The target is a cohesin domain-containing protein from a Bacillota bacterium, possibly just one domain of it. The site lies on its β-strands, a surface rich in threonine, alanine and glycine, and the binder is a nanobody of 124 residues.

Target sequence: MSAVPTAAPAIGATATIKNLQCATLTDQVVFSMTFELAISYQSGATVTNTFSVPYANGLAVPGTVAGMACDIAATITGGTVNINVGSTLASWSIAFTITANTFFPPPQAIDVDSNVAQKV

Starting nanobody: QVQLVESGGGLVQAGGSLRLSCAASRRTSKIEAMAWFRQAPGKEREFVAKIQWPGDSTTYGDSVKGRFTISRDKGKNTVYLQMDSLKPEDTAVYYCAASTYYVFGNDEAGFDYWGQGTQVTVSS

A model of the two together, with the target as the first chain:
């Protein structure tokens, strides 16, 4: 430990999802989004730092074909944010669900399992 | 900008019930969470209850769990706090708070918008 500690204990964190997009491929739906994360902590006064974290993944969806349209929604359902005392490292995890509709007349709704995004 | 207006406070005897309401303006921002905090004289503000959009997941402070219920009106940015089995130690100013972001905890720092508060007094 050669550096002066840079952080006070975190007092809260928030997140939102931006730029959520999807596309269909054979037997899958791929998606991308950005988590905008804010971490607040007390250092004499409340200080808030923000981060933009891109995320992309694919979901196995049998029966989809490339060229189908999709609509997508994402919901944050939980997670944690940690700041290590005496370290410049922060870690986070975000739990979320994806609901996708695929359609090539007629539309089809798809529910999928939650995913976890994490940085250490 | 979000404006929050609390209502429903008052005087009640121990063992009684009150229902607080908080309406948020909807003109410029999408609300992601709403919560109630309270502050008794000479004490720090404490968390009471939070409801997180969408999915309406709820959390409660340990001192009110099982007695208080937070809920919201579908299609409106209005939150309610049903307070049952009230005790004198529940006497406080109750504040409504809102965030336009997902809030990961129950700390006041997660909430950007605050009402002016409504007094709840529980007599023995």
């Amino acid at each position: 430990m050669s550096a002066v500690p840079t952080a006070a204990p975190a007092i809260g964190a928030t997140a939102t999802i931006k730029n959520l997009q999807c596309a269909t491929l054979t037997d899958q739906v791929v998606f991308s989004m950005t988590f905008e994360l804010a971490i607040s902590y007390q250092s004499g006064a409340t200080v808030t730092n923000t981060f933009s974290v891109p995320y992309a993944n694919g979901l196995a969806v049998p029966g989809t074909v490339a060229g189908m349209a999709c609509d997508i929604a994402a919901t944050i359902t939980g997670g944690t944010v940690n700041i290590n005392v005496g370290s410049t490292l922060a870690s986070w995890s975000i739990a979320f669900t994806i609901t996708a509709n695929t359609f090539f007349p007629p539309p089809q709704a798809i529910d999928v399992d939650s995913n976890v995004a994490q940085k250490v | 900008q979000v404006q929050l207006v609390e209502s429903g406070g008052g005087l009640v005897q121990a063992g009684g019930s009150l229902r607080l309401s908080c309406a948020a303006s909807r003109r410029t921002s999408k609300i992601e969470a709403m919560a109630w905090f309270r502050q008794a004289p000479g004490k720090e503000r404490e968390f009471v209850a939070k409801i997180q959009w969408p999915g309406d997941s709820t959390t409660y402070g340990d001192s009110v769990k099982g007695r208080f219920t937070i809920s919201r009106d579908k299609g409106k940015n209005t939150v309610y706090l049903q307070m049952d089995s009230l005790k004198p130690e529940d006497t406080a100013v109750y504040y409504c708070a809102a965030s336009t972001y997902y809030v990961f905890g129950n700390d006041e720092a997660g909430f950007d918008y605050w009402g002016q508060g409504t007094q709840v007094t529980v007599s023995s």

Numbering is sequential along each chain, without antibody conventions. However plausible they look, all structures and binding effects here are computed, never measured.

The starting model binds mainly through CDR3, which lies against target residues Ile11 to Thr16 and Ile76 to Gly79, while CDR2 reaches target Thr75. Every edit is in the binder, and each mutant is compared with the reference, the best design so far.

## Mutant 1

Q: What happens when we change tyrosine 102 to proline in CDR3?

A: The predicted effect is negative, with no reliable pose. Tyr102 pairs its backbone with target Ala15, rests on target Ile76, Thr77 and Gly78, and hydrogen-bonds to the backbone of the last two. Proline lacks both the aromatic ring and a backbone NH, so it probably disrupts both kinds of contact.

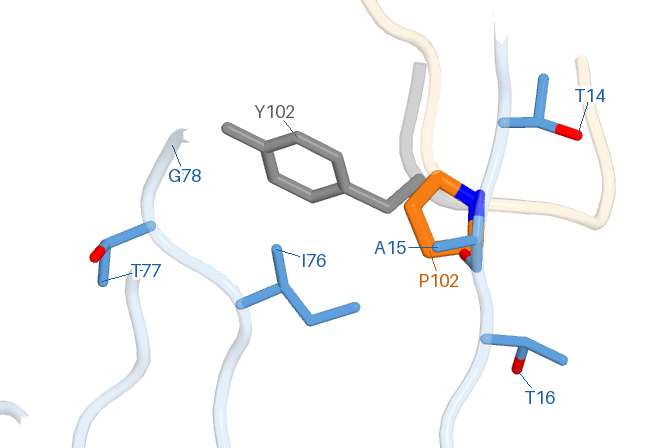
Tyrosine 102 (gray) to proline (orange), overlaid on the reference pose, with target Ala15 and Ile76 to Gly78 in blue. The close-ups each come from a single predicted structure, whose polar contacts are dashed; only those that persist from model to model count as bonds in the text.

## Mutant 2

Q: How does phenylalanine 104 to histidine, also in CDR3, fare?

A: Predicted affinity is lower, and the placement is uncertain. Phe104 pairs its backbone with target Ala13 and lies against the target's Ala13, Thr14, Ala15, Gly79 and Ile94. A polar ring may suit this largely nonpolar patch poorly.

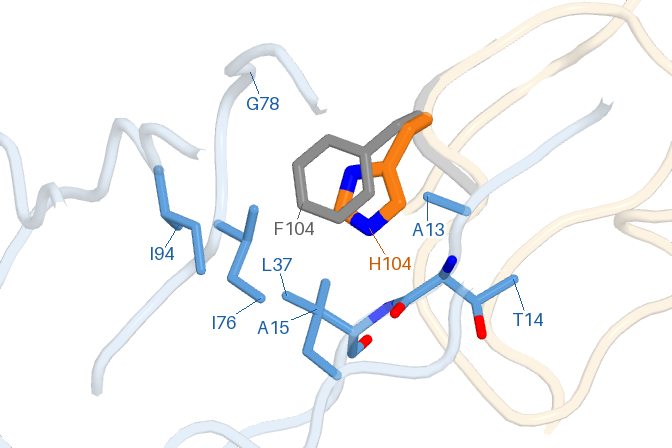
Phenylalanine 104 to histidine, overlaid on the reference pose, near target Ala13, Ala15 and Ile94.

## Mutant 3

Q: And in CDR2, proline 54 to asparagine?

A: Predicted affinity is essentially unchanged, so the reference stays. Both residues lean on target Thr75, suggesting that this contact does not need proline's ring.

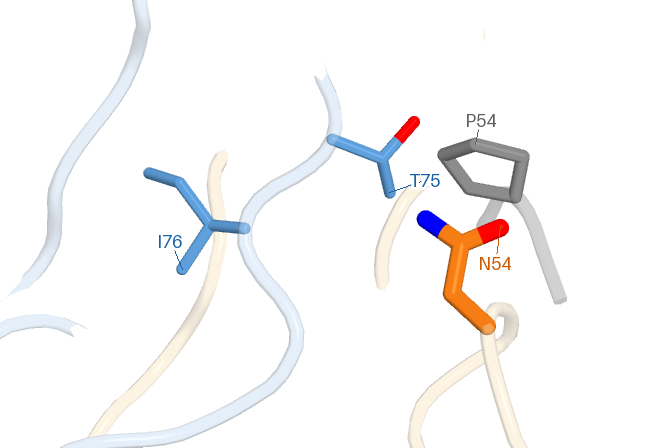
Proline 54 to asparagine, beside target Thr75 and Ile76.

## Mutant 4

Q: What about phenylalanine 104 to serine with glycine 110 to serine, both in CDR3?

A: This mutant is predicted to bind worse and has no dependable pose. Gly110 only grazes target Thr14, whereas Phe104 covers a broad patch that a small, polar serine cannot. Losing the ring is the likelier cause, though the edits are not separated.

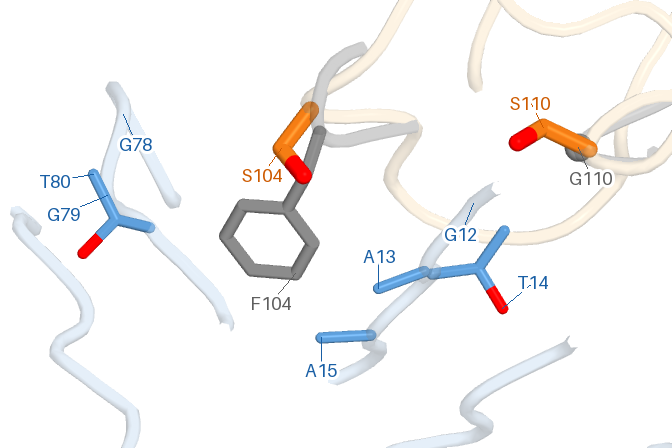
Serine edits at 104 and 110, overlaid on the reference pose, near target Gly12 to Ala15.

## Mutant 5

Q: Suppose we combine tyrosine 101 to histidine and valine 103 to serine in CDR3?

A: The pair is inferior by the score, and its position on the target is unresolved. In the reference, Tyr101 rests on target Thr14 and Thr16, while Val103 brushes target Ala13 and Thr14. This mutant alone cannot tell us which edit matters.

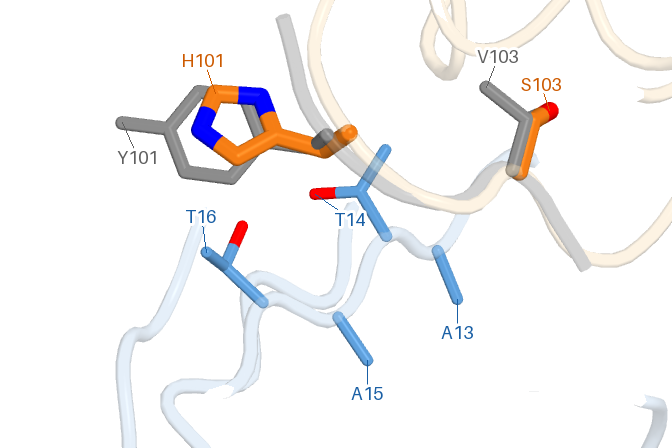
Tyrosine 101 to histidine and valine 103 to serine, near target Ala13 to Thr16.

## Mutant 6

Q: What follows from proline 54 to valine plus tyrosine 102 to tryptophan?

A: The predicted effect is negative, again without a trustworthy pose. Tryptophan is bulkier than tyrosine and lacks its hydroxyl, so it may fit poorly along target Ile76 to Gly78. Valine replacing the proline on target Thr75 could also contribute.

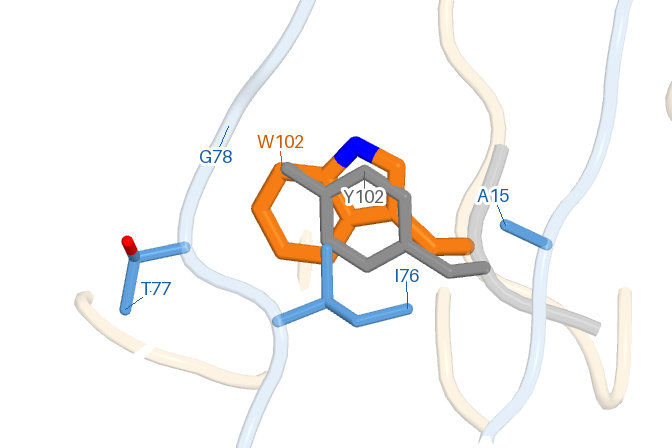
Tyrosine 102 to tryptophan, near target Ala15 and Ile76 to Gly78.

## Mutant 7

Q: How about tyrosine 102 to lysine?

A: The lysine mutant is predicted to bind worse and cannot be placed with confidence. Unlike proline, lysine keeps the backbone NH, so tyrosine's side chain itself seems to matter. A flexible, charged chain probably cannot replace a flat ring on target Ile76 to Gly78.

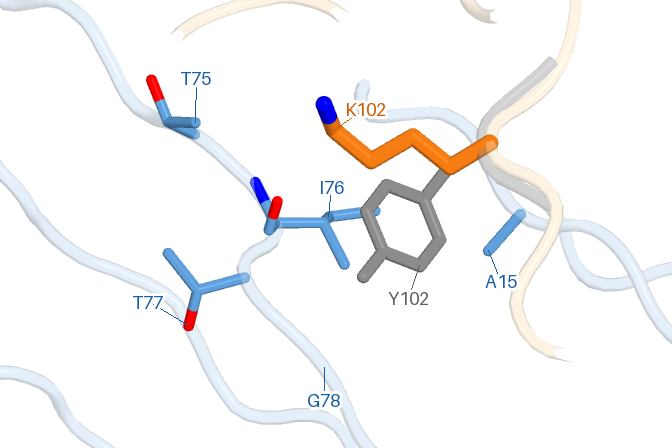
Tyrosine 102 to lysine, overlaid on the reference pose, near target Ile76 to Gly78.

## Mutant 8

Q: What does phenylalanine 104 to valine do?

A: Predicted affinity is lower, and no convincing pose emerges. Being nonpolar is apparently not enough: valine may be too short to span the target's patch from Ala13 to Gly79 and Ile94.

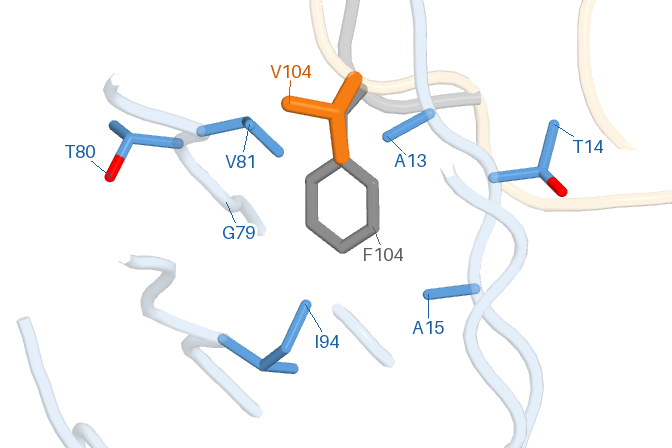
Phenylalanine 104 to valine, near target Ala13, Gly79 and Ile94.

## Mutant 9

Q: What if we make tyrosine 101 to histidine by itself?

A: The predicted effect is positive, and this mutant becomes the reference. His101 still rests on target Thr14 but now hydrogen-bonds to target Thr16, where tyrosine only packed. A polar ring plausibly suits threonine's hydroxyl. The result also implicates Ser103 in mutant 5.

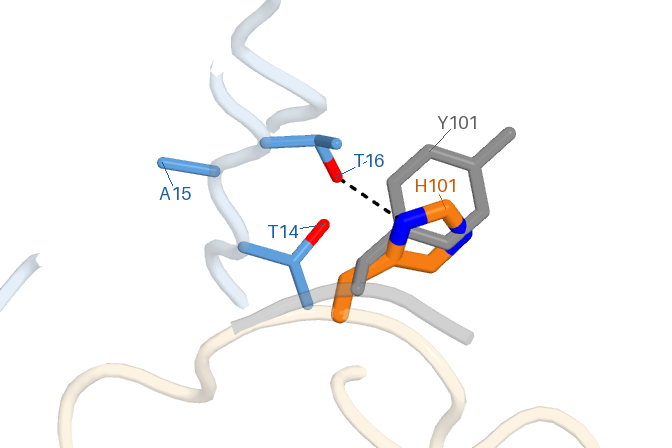
Tyrosine 101 to histidine, beside target Thr14 and Thr16.

## Mutant 10

Q: What comes of glycine 110 to leucine?

A: Predicted affinity is higher, so Leu110 joins His101 in the reference. Where glycine hardly reaches the target, leucine lies against its Ile11, Gly12 and Ala13, probably burying more nonpolar surface. Elsewhere, binder Pro54 gains contact with target Thr77, while binder Phe104 loses target Thr14 and Ala15.

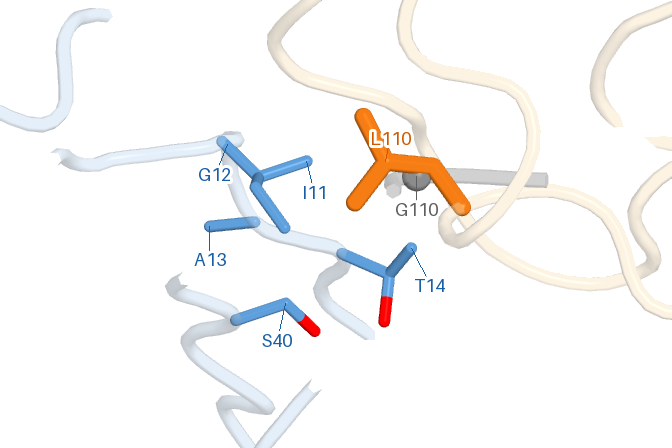
Glycine 110 to leucine, beside target Ile11, Gly12 and Ala13.

## Mutant 11

Q: And valine 103 to aspartate?

A: This edit is predicted to bind far worse. Either residue only skims target Ala13 and Thr14, so direct contacts explain little. Binder Phe104 regains target Thr14 and Ala15, but binder Leu110 loses target Ile11 and binder Pro54 loses target Thr77. Taken with the serine result, this suggests that a nonpolar residue at 103 supports the loop's shape.

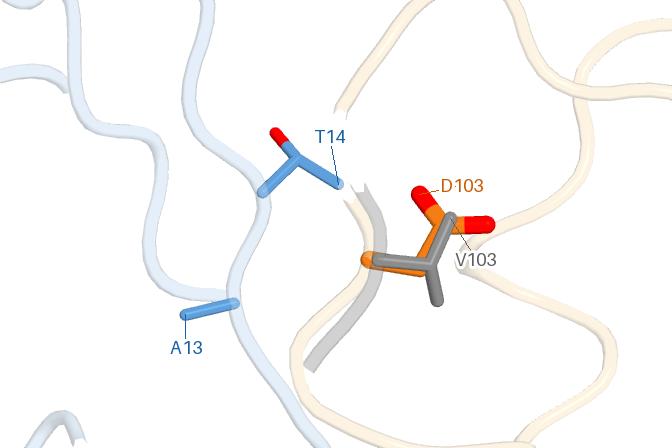
Valine 103 to aspartate, near target Ala13 and Thr14.

## Mutant 12

Q: Where does histidine 101 to phenylalanine leave us?

A: The predicted effect is neutral, and His101 stays. Phenylalanine trades the hydrogen bond for packing on target Thr16 and keeps target Thr14, while binder Phe104 picks up target Gly78. The hydrogen bond thus appears dispensable and may not fully explain histidine's advantage over tyrosine.

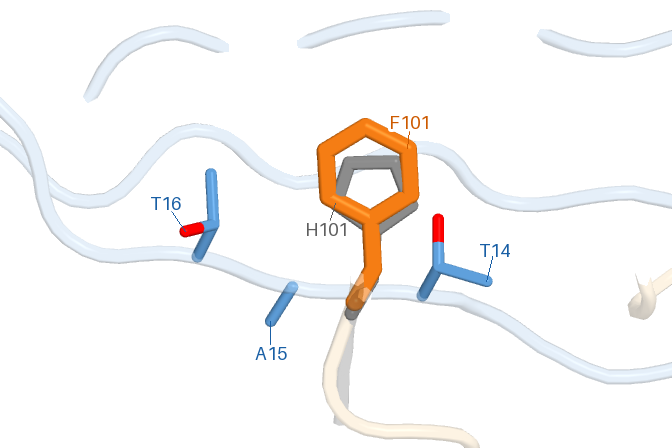
Histidine 101 to phenylalanine, beside target Thr14 and Thr16.

## Mutant 13

Q: What about proline 54 to threonine with alanine 109 to proline in CDR3?

A: Together they are inferior by the score. Thr54 keeps target Thr75 but loses Thr77. Pro109 presses on target Thr46, whereas alanine lightly touches both Thr46 and Ile11, and binder Phe104 gains target Gly78. The lost contact or a stiffer CDR3 could be responsible.

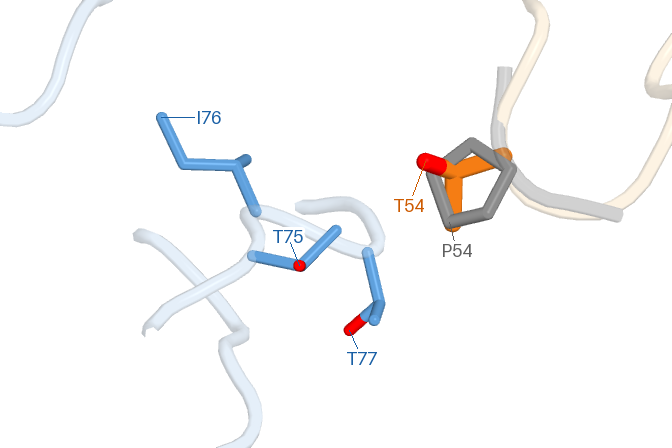
Proline 54 to threonine, near target Thr75 to Thr77.

## Mutant 14

Q: How does tyrosine 102 to valine fare alongside phenylalanine 104 to methionine?

A: Predicted affinity is much lower, although both backbone pairings survive. Val102 keeps target Ile76 but loses the packing on Thr77 and Gly78 and the hydrogen bond to Thr77. Met104 keeps target Ala13 and Gly79 but loses Val81, which Phe104 reaches in this reference. The larger loss of contact is at 102.

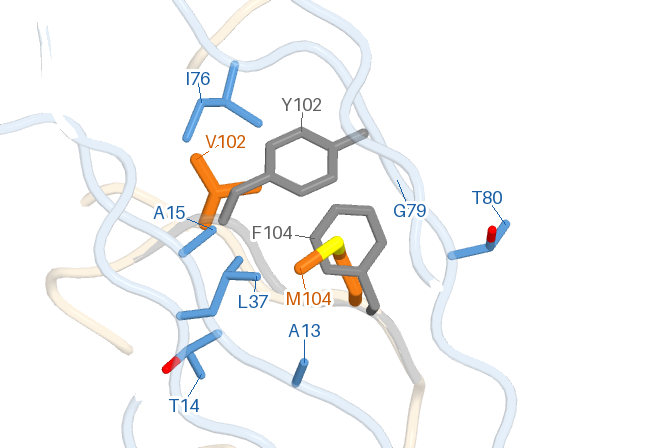
Tyrosine 102 to valine and phenylalanine 104 to methionine, near target Ala13, Ile76 and Gly79.

## Mutant 15

Q: And phenylalanine 104 to methionine with proline 54 to glycine?

A: This mutant is superior by the score, and both edits enter the reference. Met104 keeps the backbone pairing, still lies on target Ala13 and Gly79, and exchanges Val81 for Thr80. Gly54 only grazes target Thr75 to Thr77, and binder Tyr102 loses its hydrogen bond to Thr77.

These contacts do not explain the gain. Flexible methionine may mould to the patch, or glycine may relax CDR2, but neither is tested alone. Methionine's acceptance here does point to Val102 as the main problem in mutant 14.

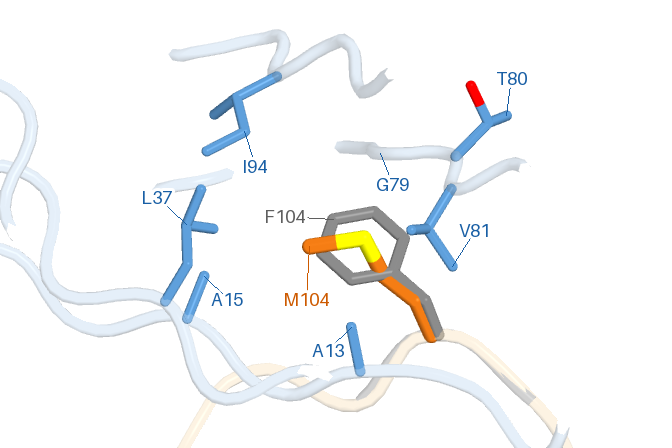
Phenylalanine 104 to methionine, beside target Ala13, Gly79 and Thr80.

## Mutant 16

Q: What does aspartate 107 to asparagine in CDR3 do?

A: It is predicted to bind about as well, so Asp107 remains. These similarly shaped side chains both rest on target Ile11, suggesting that the charge matters little.

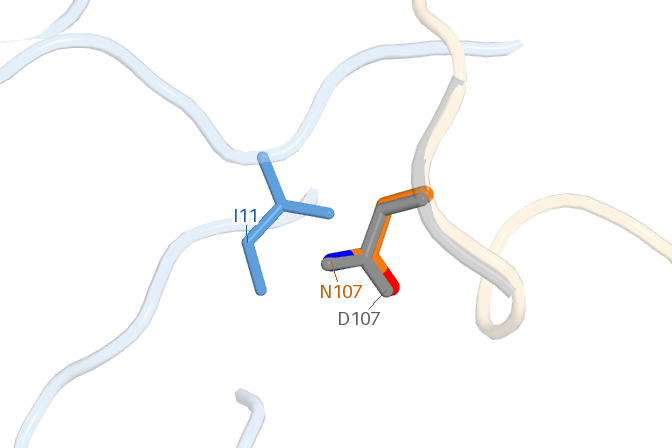
Aspartate 107 to asparagine, beside target Ile11.

## Mutant 17

Q: What if we pair methionine 104 to leucine with leucine 110 to glycine?

A: The predicted effect is strongly negative. Leu104 loses target Thr80 but adds Thr14, Ala15 and Val81, and binder Tyr102 recovers its hydrogen bond to target Thr77. Gly110, however, gives up the packing on target Ile11 to Ala13. Given mutant 10, that is probably costly, though Leu104 may share the blame.

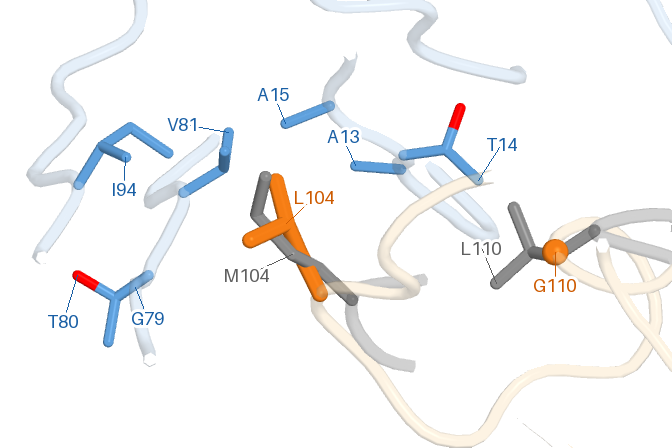
Methionine 104 to leucine and leucine 110 to glycine, with target Ala13 to Ala15 and Gly79 to Val81.

## The resulting design

The best design is mutant 15, carrying proline 54 to glycine, tyrosine 101 to histidine, phenylalanine 104 to methionine and glycine 110 to leucine. It is predicted to bind far better than the start, with a moderately confident interface.

Final sequence: QVQLVESGGGLVQAGGSLRLSCAASRRTSKIEAMAWFRQAPGKEREFVAKIQWGGDSTTYGDSVKGRFTISRDKGKNTVYLQMDSLKPEDTAVYYCAASTHYVMGNDEALFDYWGQGTQVTVSS

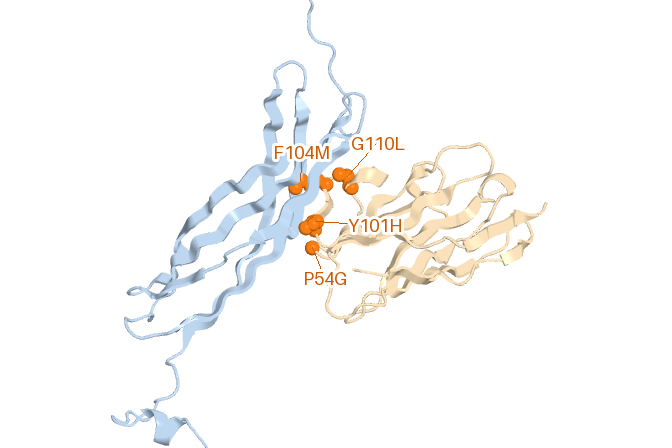
The whole final complex, with the target pale blue, the binder pale orange and the changed side chains as orange spheres.

## What this target wants

The predictions favor a CDR3 whose backbone pairs with target Ala15 and Ala13 through binder positions 102 and 104. They favor tyrosine at 102, lying along target Ile76 to Gly78, and a long nonpolar side chain at 104: phenylalanine, or methionine together with Gly54. Leucine at 110 covers target Ile11 to Ala13, and histidine or phenylalanine at 101 suits target Thr14 and Thr16. Positions 54 and 107 appear more tolerant, each accepting asparagine.

The predictions argue against replacing Tyr102, putting short or polar residues at 104, or leaving glycine at 110. They also disfavor polar or charged residues at 103, even though Val103 hardly meets the target.